The target was Coil containing protein, from unclassified Caudoviricetes.

Target sequence: MSNSVPFGATHVNSVNGKYFKVEGGVVVFTYGISNPNRNNGTMIKDCPWINEINSHENIEESTSDKIQSLKDLQINSVCDEYMKGLYNGLELAQSVIDNREPEFLE

Starting minibinder sequence: NKAVEMIVRGLAKAGDPEVIEQFIDIFTDAQYEFKKKGKPSSEKVKANLKLVDEVKKELKKLLKELQ

This is the structural model for those sequences.
């Protein structure tokens, strides 16, 4: 079970941990399911269990920590030039956030 | 730049618009977080910020071609 917050997510279900992108008070994208449009149109004002991610109770991971979780998953699976590129893309983004030099895989 | 090519090539091979959109968002968030802190950047960090812009441009082109 992953505790990482998907990029682009704005809200989380405080009961089950499911993440959503909300625009104009309605769900427009659901993360972590095969059909991300399944819940579209749901009005968050009617769902007290759907809360903004910036709440201290709902989010503990920084953007850099989310990127690190993805890198940790991928480093064990890196086996070709394209997989190294995906890892290095995450490293590039993280290095900018952390104001440091990137350490690319060769 | 070979790093840009490797990133774009990997995402193009998967061919999944959701993954491509997620990487565009990751890069956009990284740029925003850096600007919000207002820290002076070194020459190497400035070069990496340019690489982020280049990757984002290529990913946006790829996304349009897939849609």

All structures and all effects on binding were inferred from computed predictions, not measured.

The first mutant combined R9M, I26R and A30E. Predicted binding was greatly diminished, and the binder could no longer be placed reliably. Binder R9 had formed a salt bridge with target E81, I26 had grazed target I67, L90 and A93, and A30 had rested on target A93 and I97. Two new charges facing these nonpolar residues were a likely cost, though the removed salt bridge may also have mattered.

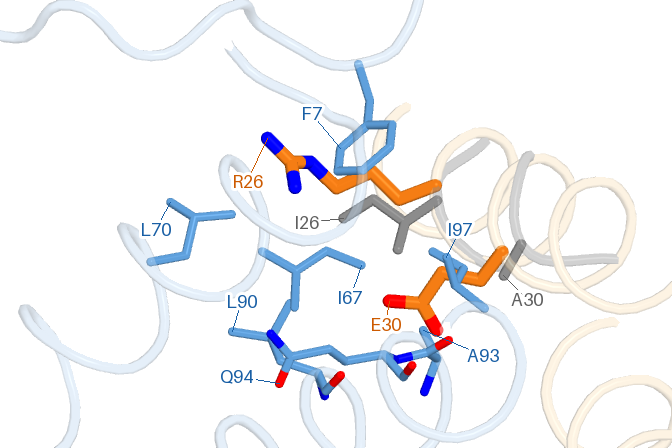
I26R and A30E laid onto the earlier pose near target I67, L90, A93 and I97, with old side chains gray, new ones orange and target residues blue. Each close-up shows one of several predicted models, with close polar atoms joined by dashes; the text goes by what most predictions agree on, which may be fewer bonds.

Put simply, Q22D left the binder predicted to stick about as before. Neither side chain at this helix 2 position held a steady target contact, which probably explained why the new charge mattered little. Elsewhere, binder N48 lost its packing against target P102.

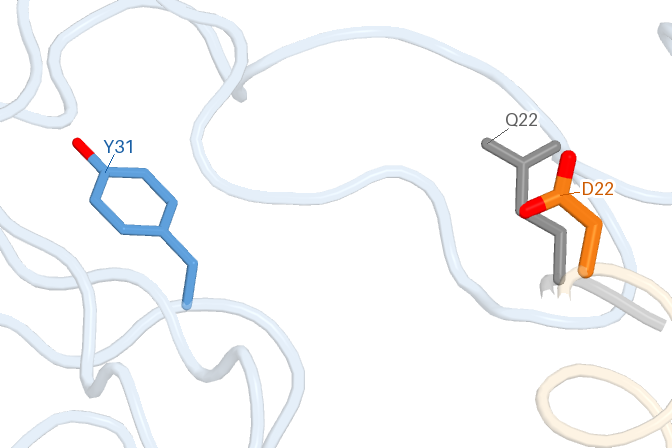
Q22D, shown with target Y31.

In this binder, E33D, F34D, K37E and V52I together did not appreciably alter predicted binding. Binder positions 33 and 37 gave up packing and a hydrogen bond with target I97, while D34 still lay against target V96. The larger I52 kept target L92 and also reached V96, perhaps offsetting the losses. The swaps were not kept.

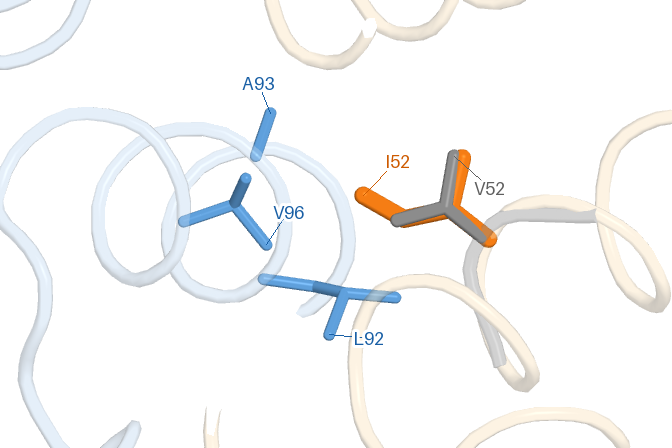
V52I beside target L92, A93 and V96, with the old binder laid onto the new pose.

L11R, F27Q and L49V, when placed in the working design, shifted predicted binding unfavorably and left no dependable pose. Binder L11 had touched target L86, F27 had covered target G89, L92 and A93, and L49 had met target V96. Each swap made a hydrophobic contact residue more polar or smaller, so any could have contributed.

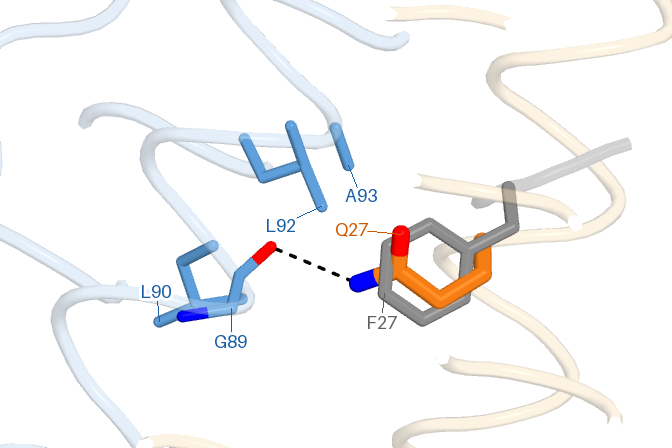
F27Q with target G89, L90, L92 and A93.

Next, I7M, G10A and L11K were examined. Predicted binding was essentially unaffected, although the pose moved. Binder M7 lay on target G85 and G89, leaving N88 and L92, and the added methyl of A10 settled against target Y82. Binder K11 only brushed target L86, and R9 lost its salt bridge. Gains and losses may have balanced, and the starting sequence remained the working design.

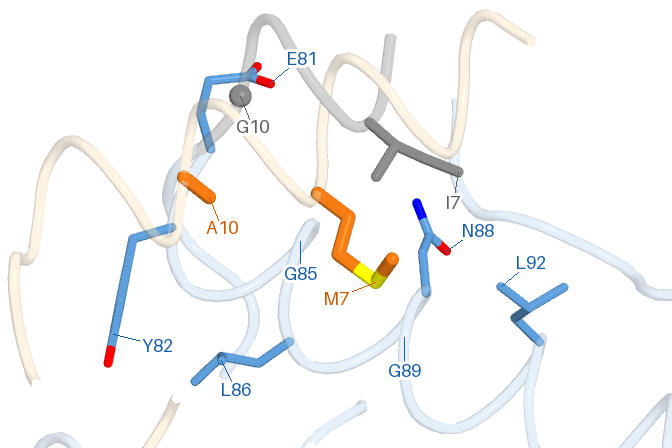
I7M and G10A near target Y82, G85, N88, G89 and L92.

In short, E18N, I26T and E33G were predicted to make the binder stick less tightly, with its placement now uncertain. Binder E18 had had no steady partner, whereas I26 had skimmed a nonpolar patch and E33 had leaned on target I97. A smaller, more polar threonine may have suited that patch poorly, and glycine both removed a side chain and risked loosening helix 2.

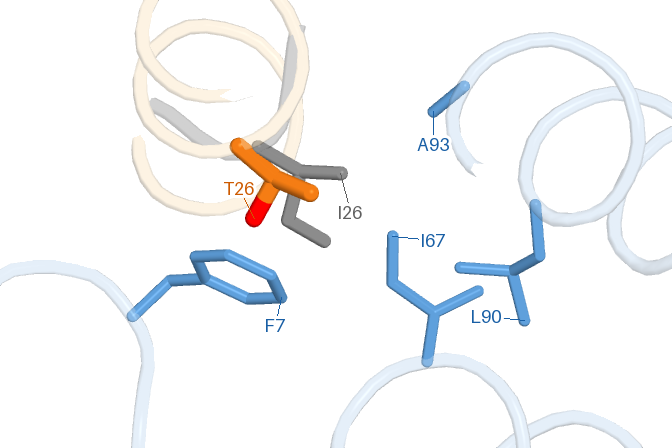
I26T laid onto the earlier pose near target F7, I67, L90 and A93.

In this binder, R9L, K13M, F23I and N48S left computed binding about the same and were not carried forward. Binder position 9 lost its salt bridge to target E81, suggesting that this pair was dispensable, and position 13 moved from target Y82 to E81. Binder I23 touched target L86 as well as L90, while the short S48 scarcely reached target L92 and P102.

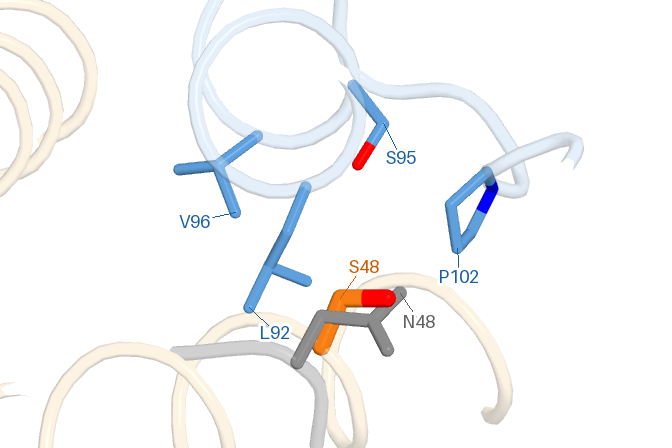
N48S with target L92, S95, V96 and P102.

N48M, placed alone in the working design, shifted predicted binding favorably and was kept. Like asparagine, methionine lay against target L92 and P102, but its flexible nonpolar chain probably suited them better than an amide did. Binder K44 lost its salt bridge to target E101, while binder K39 and S41 gained hydrogen bonds to target N99. Those bonds had also appeared in mutants that brought no gain, so they seemed an insufficient explanation.

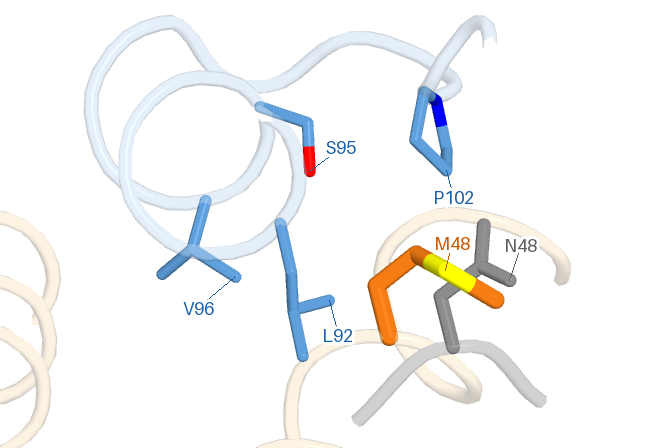
N48M with target L92, S95, V96 and P102.

V52A was then examined. Predicted binding was diminished, and no trustworthy pose emerged. Binder V52 had pressed against target L92, and alanine presumably fell short of it. This fitted the earlier tolerance of isoleucine, which preserved a branched hydrophobic side chain here.

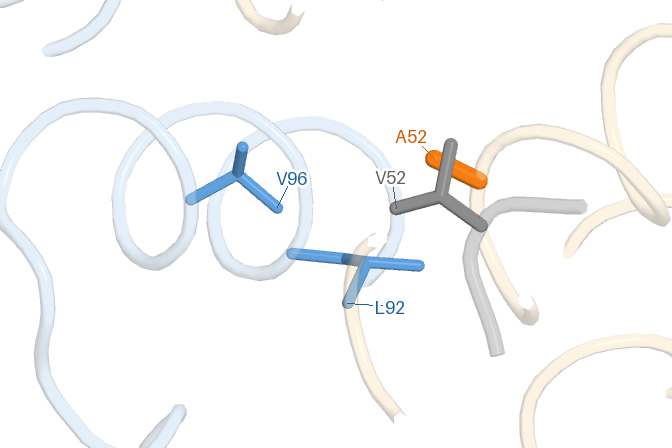
V52A beside target L92 and V96.

Put simply, D16N, E18L, F23M and K44M made the binder stick more tightly in the prediction, and all joined the working design. Binder E18 had only grazed target R38 and N39, but L18 nestled against target F20, N39, I44 and I50. Binder M23 added target W49 to the contacts phenylalanine had made, binder N16 hydrogen-bonded to the backbone of target M43, and M44 stayed on target E101. Broader hydrophobic contact at the start of helix 2 was a plausible cause, though no swap was tested alone.

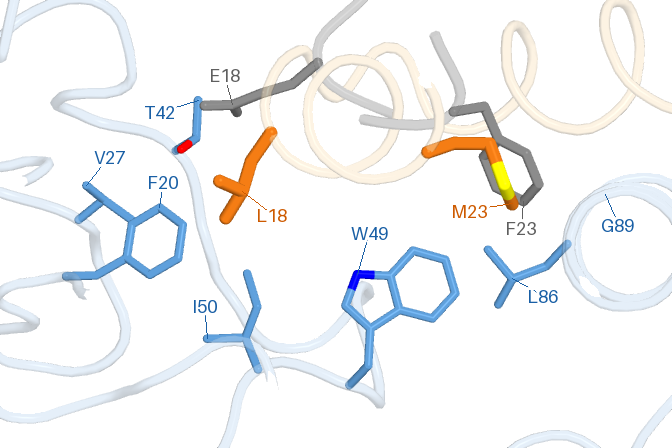
E18L and F23M among target F20, W49, I50, L86 and G89.

In this binder, E21N, M23F and Q67S reduced predicted binding. Binder N21 kept a hydrogen bond to target N39 but, being neutral, lost the salt bridge to target R38. Binder F23 touched the same residues as methionine, and the terminal Q67 had hardly made contact. The missing charge pair may have been responsible, as may packing lost nearby at target I44 and D46.

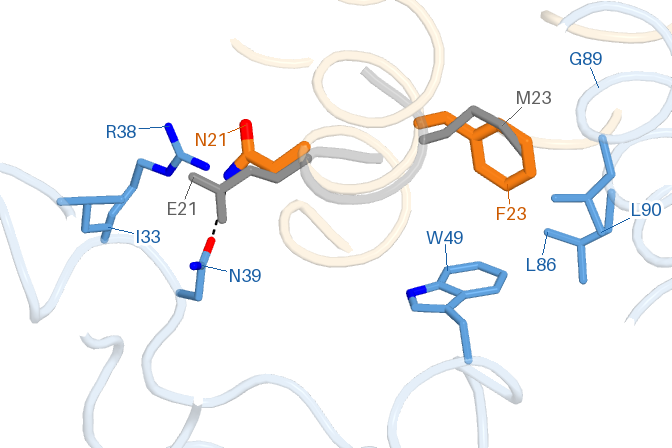
M23F and E21N with target R38, N39, W49, L86 and L90.

L11F, E21D, E33D and V55F, when introduced into the working design, shifted predicted binding very unfavorably, leaving the pose unresolved. Binder L11 had fitted against target Y82 and L86, and V55 had just reached target L92, so aromatic rings may have crowded these sites. Shortening the glutamates could also have strained the salt bridge to target R38 and the hydrogen bond to target T63.

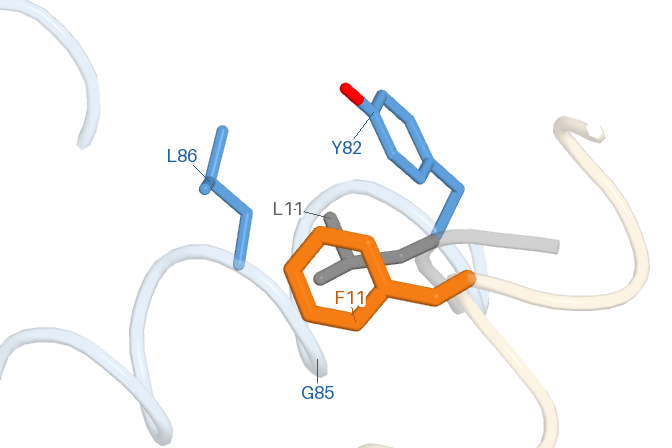
L11F beside target Y82, G85 and L86.

Another mutant carried L11Y, E21M, I26A and M48T. Predicted binding was sharply diminished, and no reliable complex formed. The swaps enlarged binder position 11, removed the charge facing target R38, and shortened both I26, which had lain on target V15 and W49, and M48, which had lain on target P102. These possible costs could not be separated.

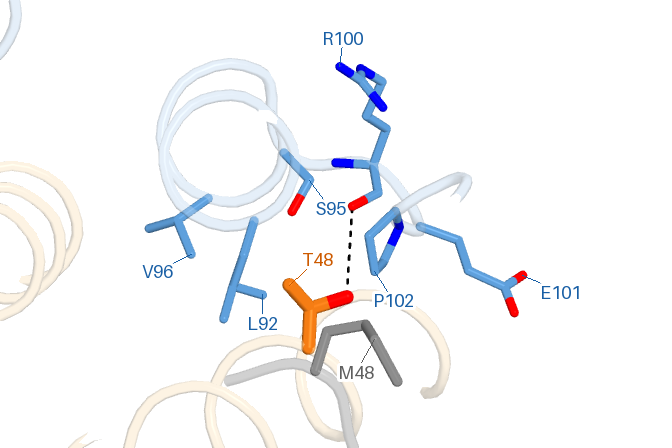
M48T near target L92, S95, V96, R100 and P102.

In brief, L18D, E21D, M44I and L51Y left the binder expected to stick much as before, and were not kept. Binder D18 retained only target N39 of leucine's partners, but D21 formed salt bridges with both target K18 and R38. Binder I44 and Y51 stayed on target E101 and L92, respectively. Added charge pairing may have compensated for lost packing, a caution against crediting L18 alone for the earlier gain.

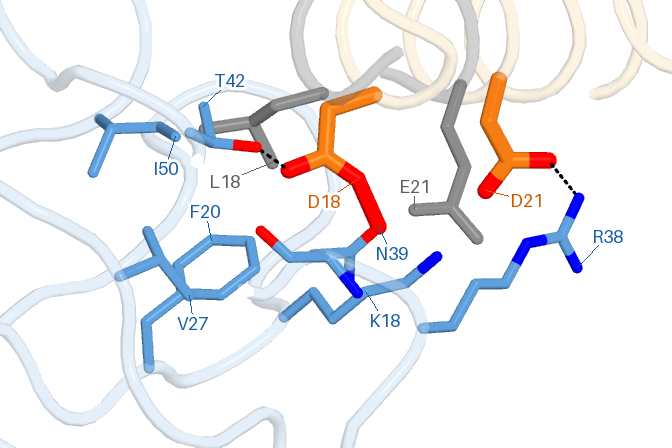
L18D and E21D with target K18, F20, R38, N39 and I50.

In this binder, A30M alone greatly reduced predicted binding. Methionine kept alanine's contacts with target A93 and I97 and added V96, yet binder E33 lost its hydrogen bond to target T63, and binder L18 and V19 lost target I44 and D46. The longer side chain probably wedged into a close fit and disturbed the seating of helix 2.

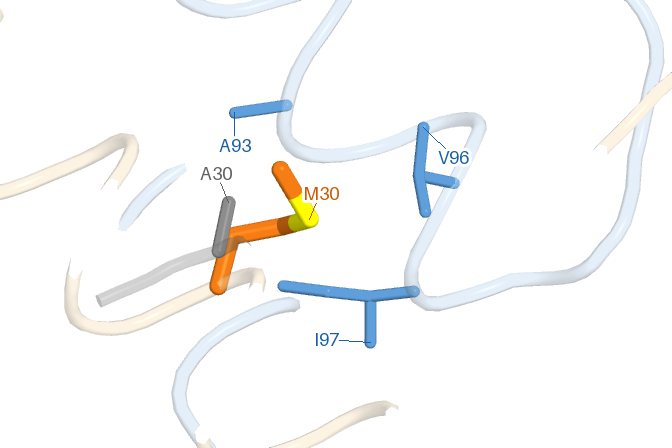
A30M against target A93, V96 and I97.

F27L, T28S and D29I, when placed in the working design, shifted predicted binding very favorably and were carried forward. Binder L27 kept target L92 and A93 while releasing G89, I29 packed against target N16 where aspartate had hardly reached, and position 28 still had no steady partner. Binder M6 and I7 also gained target F104, although some contacts around binder positions 16 to 18 disappeared. A smaller residue at 27 and an uncharged one at 29 may have let the helices settle better, but neither effect was isolated.

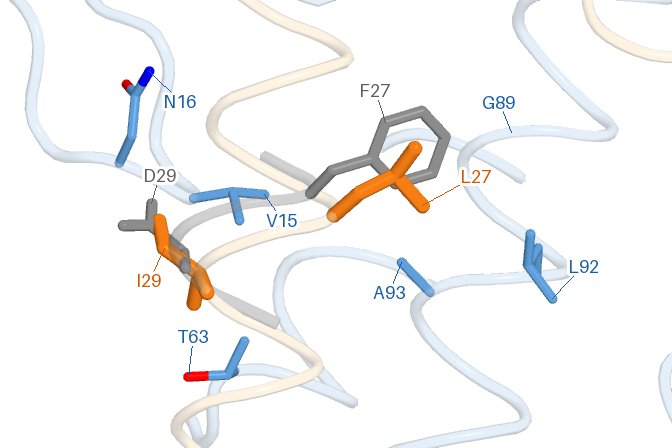
F27L and D29I with target V15, N16, G89, L92 and A93.

I29L, A30S, E33L and Q67L were examined together. Predicted binding was severely diminished. Binder L29 left target N16, as did binder D25, and L33 still touched target T63 but could not hydrogen-bond to it. Binder S30 brought a hydroxyl to the nonpolar target A93, V96 and I97, while L67 had no steady partner. Lost hydrogen bonds and a poorly accommodated serine were both plausible causes.

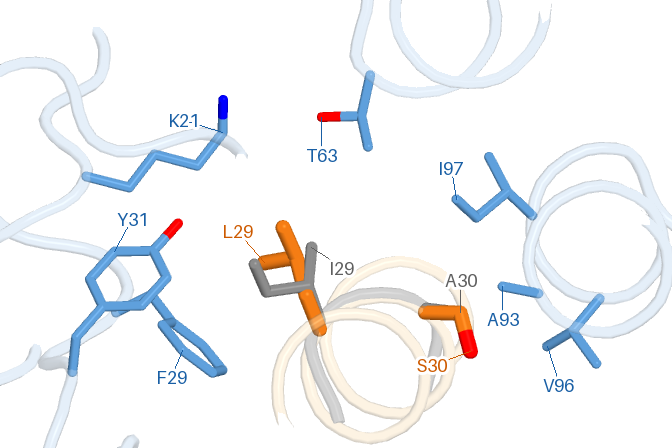
A30S and I29L near target T63, A93, V96 and I97, with the old binder laid onto the new pose.

Put simply, R9N, L11M, Q22R and L27I were predicted to make the binder stick far less tightly. Binder Q22, initially without partners, had by now been hydrogen-bonding to target N13 and N16 and resting on W49, and arginine traded all of these for target S4. Binder N9 lacked the salt bridge to target E81, M11 lost target Y82, and I27 left target L92 and only skimmed A93. The damage was probably shared across both helices.

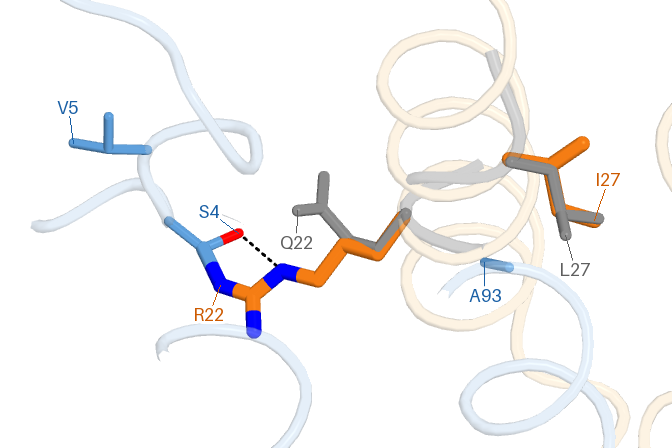
Q22R and L27I with target S4, V5 and A93, with the old binder laid onto the new pose.

The best design overall carried D16N, E18L, F23M, F27L, T28S, D29I, K44M and N48M. It was predicted to bind far better than the start, with a confidently modelled interface.

Its sequence was: NKAVEMIVRGLAKAGNPLVIEQMIDILSIAQYEFKKKGKPSSEMVKAMLKLVDEVKKELKKLLKELQ

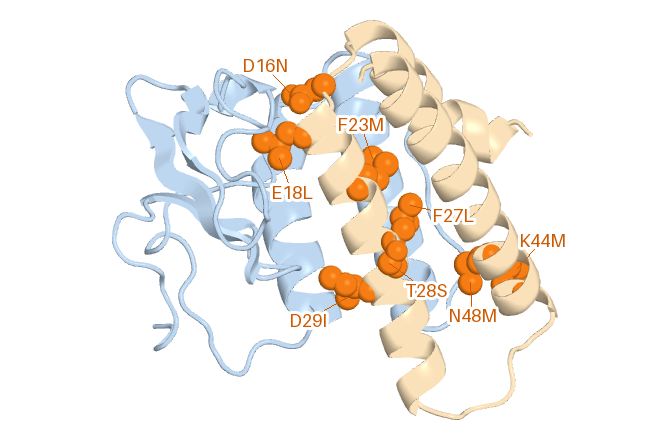
The whole final complex, with the target pale blue, the binder pale orange and side chains that differ from the start as orange spheres.

The predictions favored a binder that covered the target's helical face from Y82 to I97 with nonpolar side chains, chiefly binder I7, L11, M23, I26, L27, A30, M48 and V52. Single swaps gave the clearest lessons: a small alanine at binder position 30, methionine over asparagine at 48, and more hydrophobic bulk than alanine at 52. Combined swaps suggested, less firmly, leucine at 27, isoleucine at 26 and 29, and a reach toward target F20, W49 and I50 through binder L18 and M23.

Around this core, the predictions favored an acidic binder residue at 21 facing target R38, and hydrogen bonds from binder Q22 and D25 to target N16 and from binder E33 to target T63. Binder positions 9, 34, 37 and 44 appeared more forgiving in the mutants that held steady. The changes to avoid were bulk at 30 and trimming at 52, and, on the weaker evidence of combined swaps, polarity at 30 or 27, a small or charged residue at 26, aromatic rings at 11 and loss of the negative charge at 21.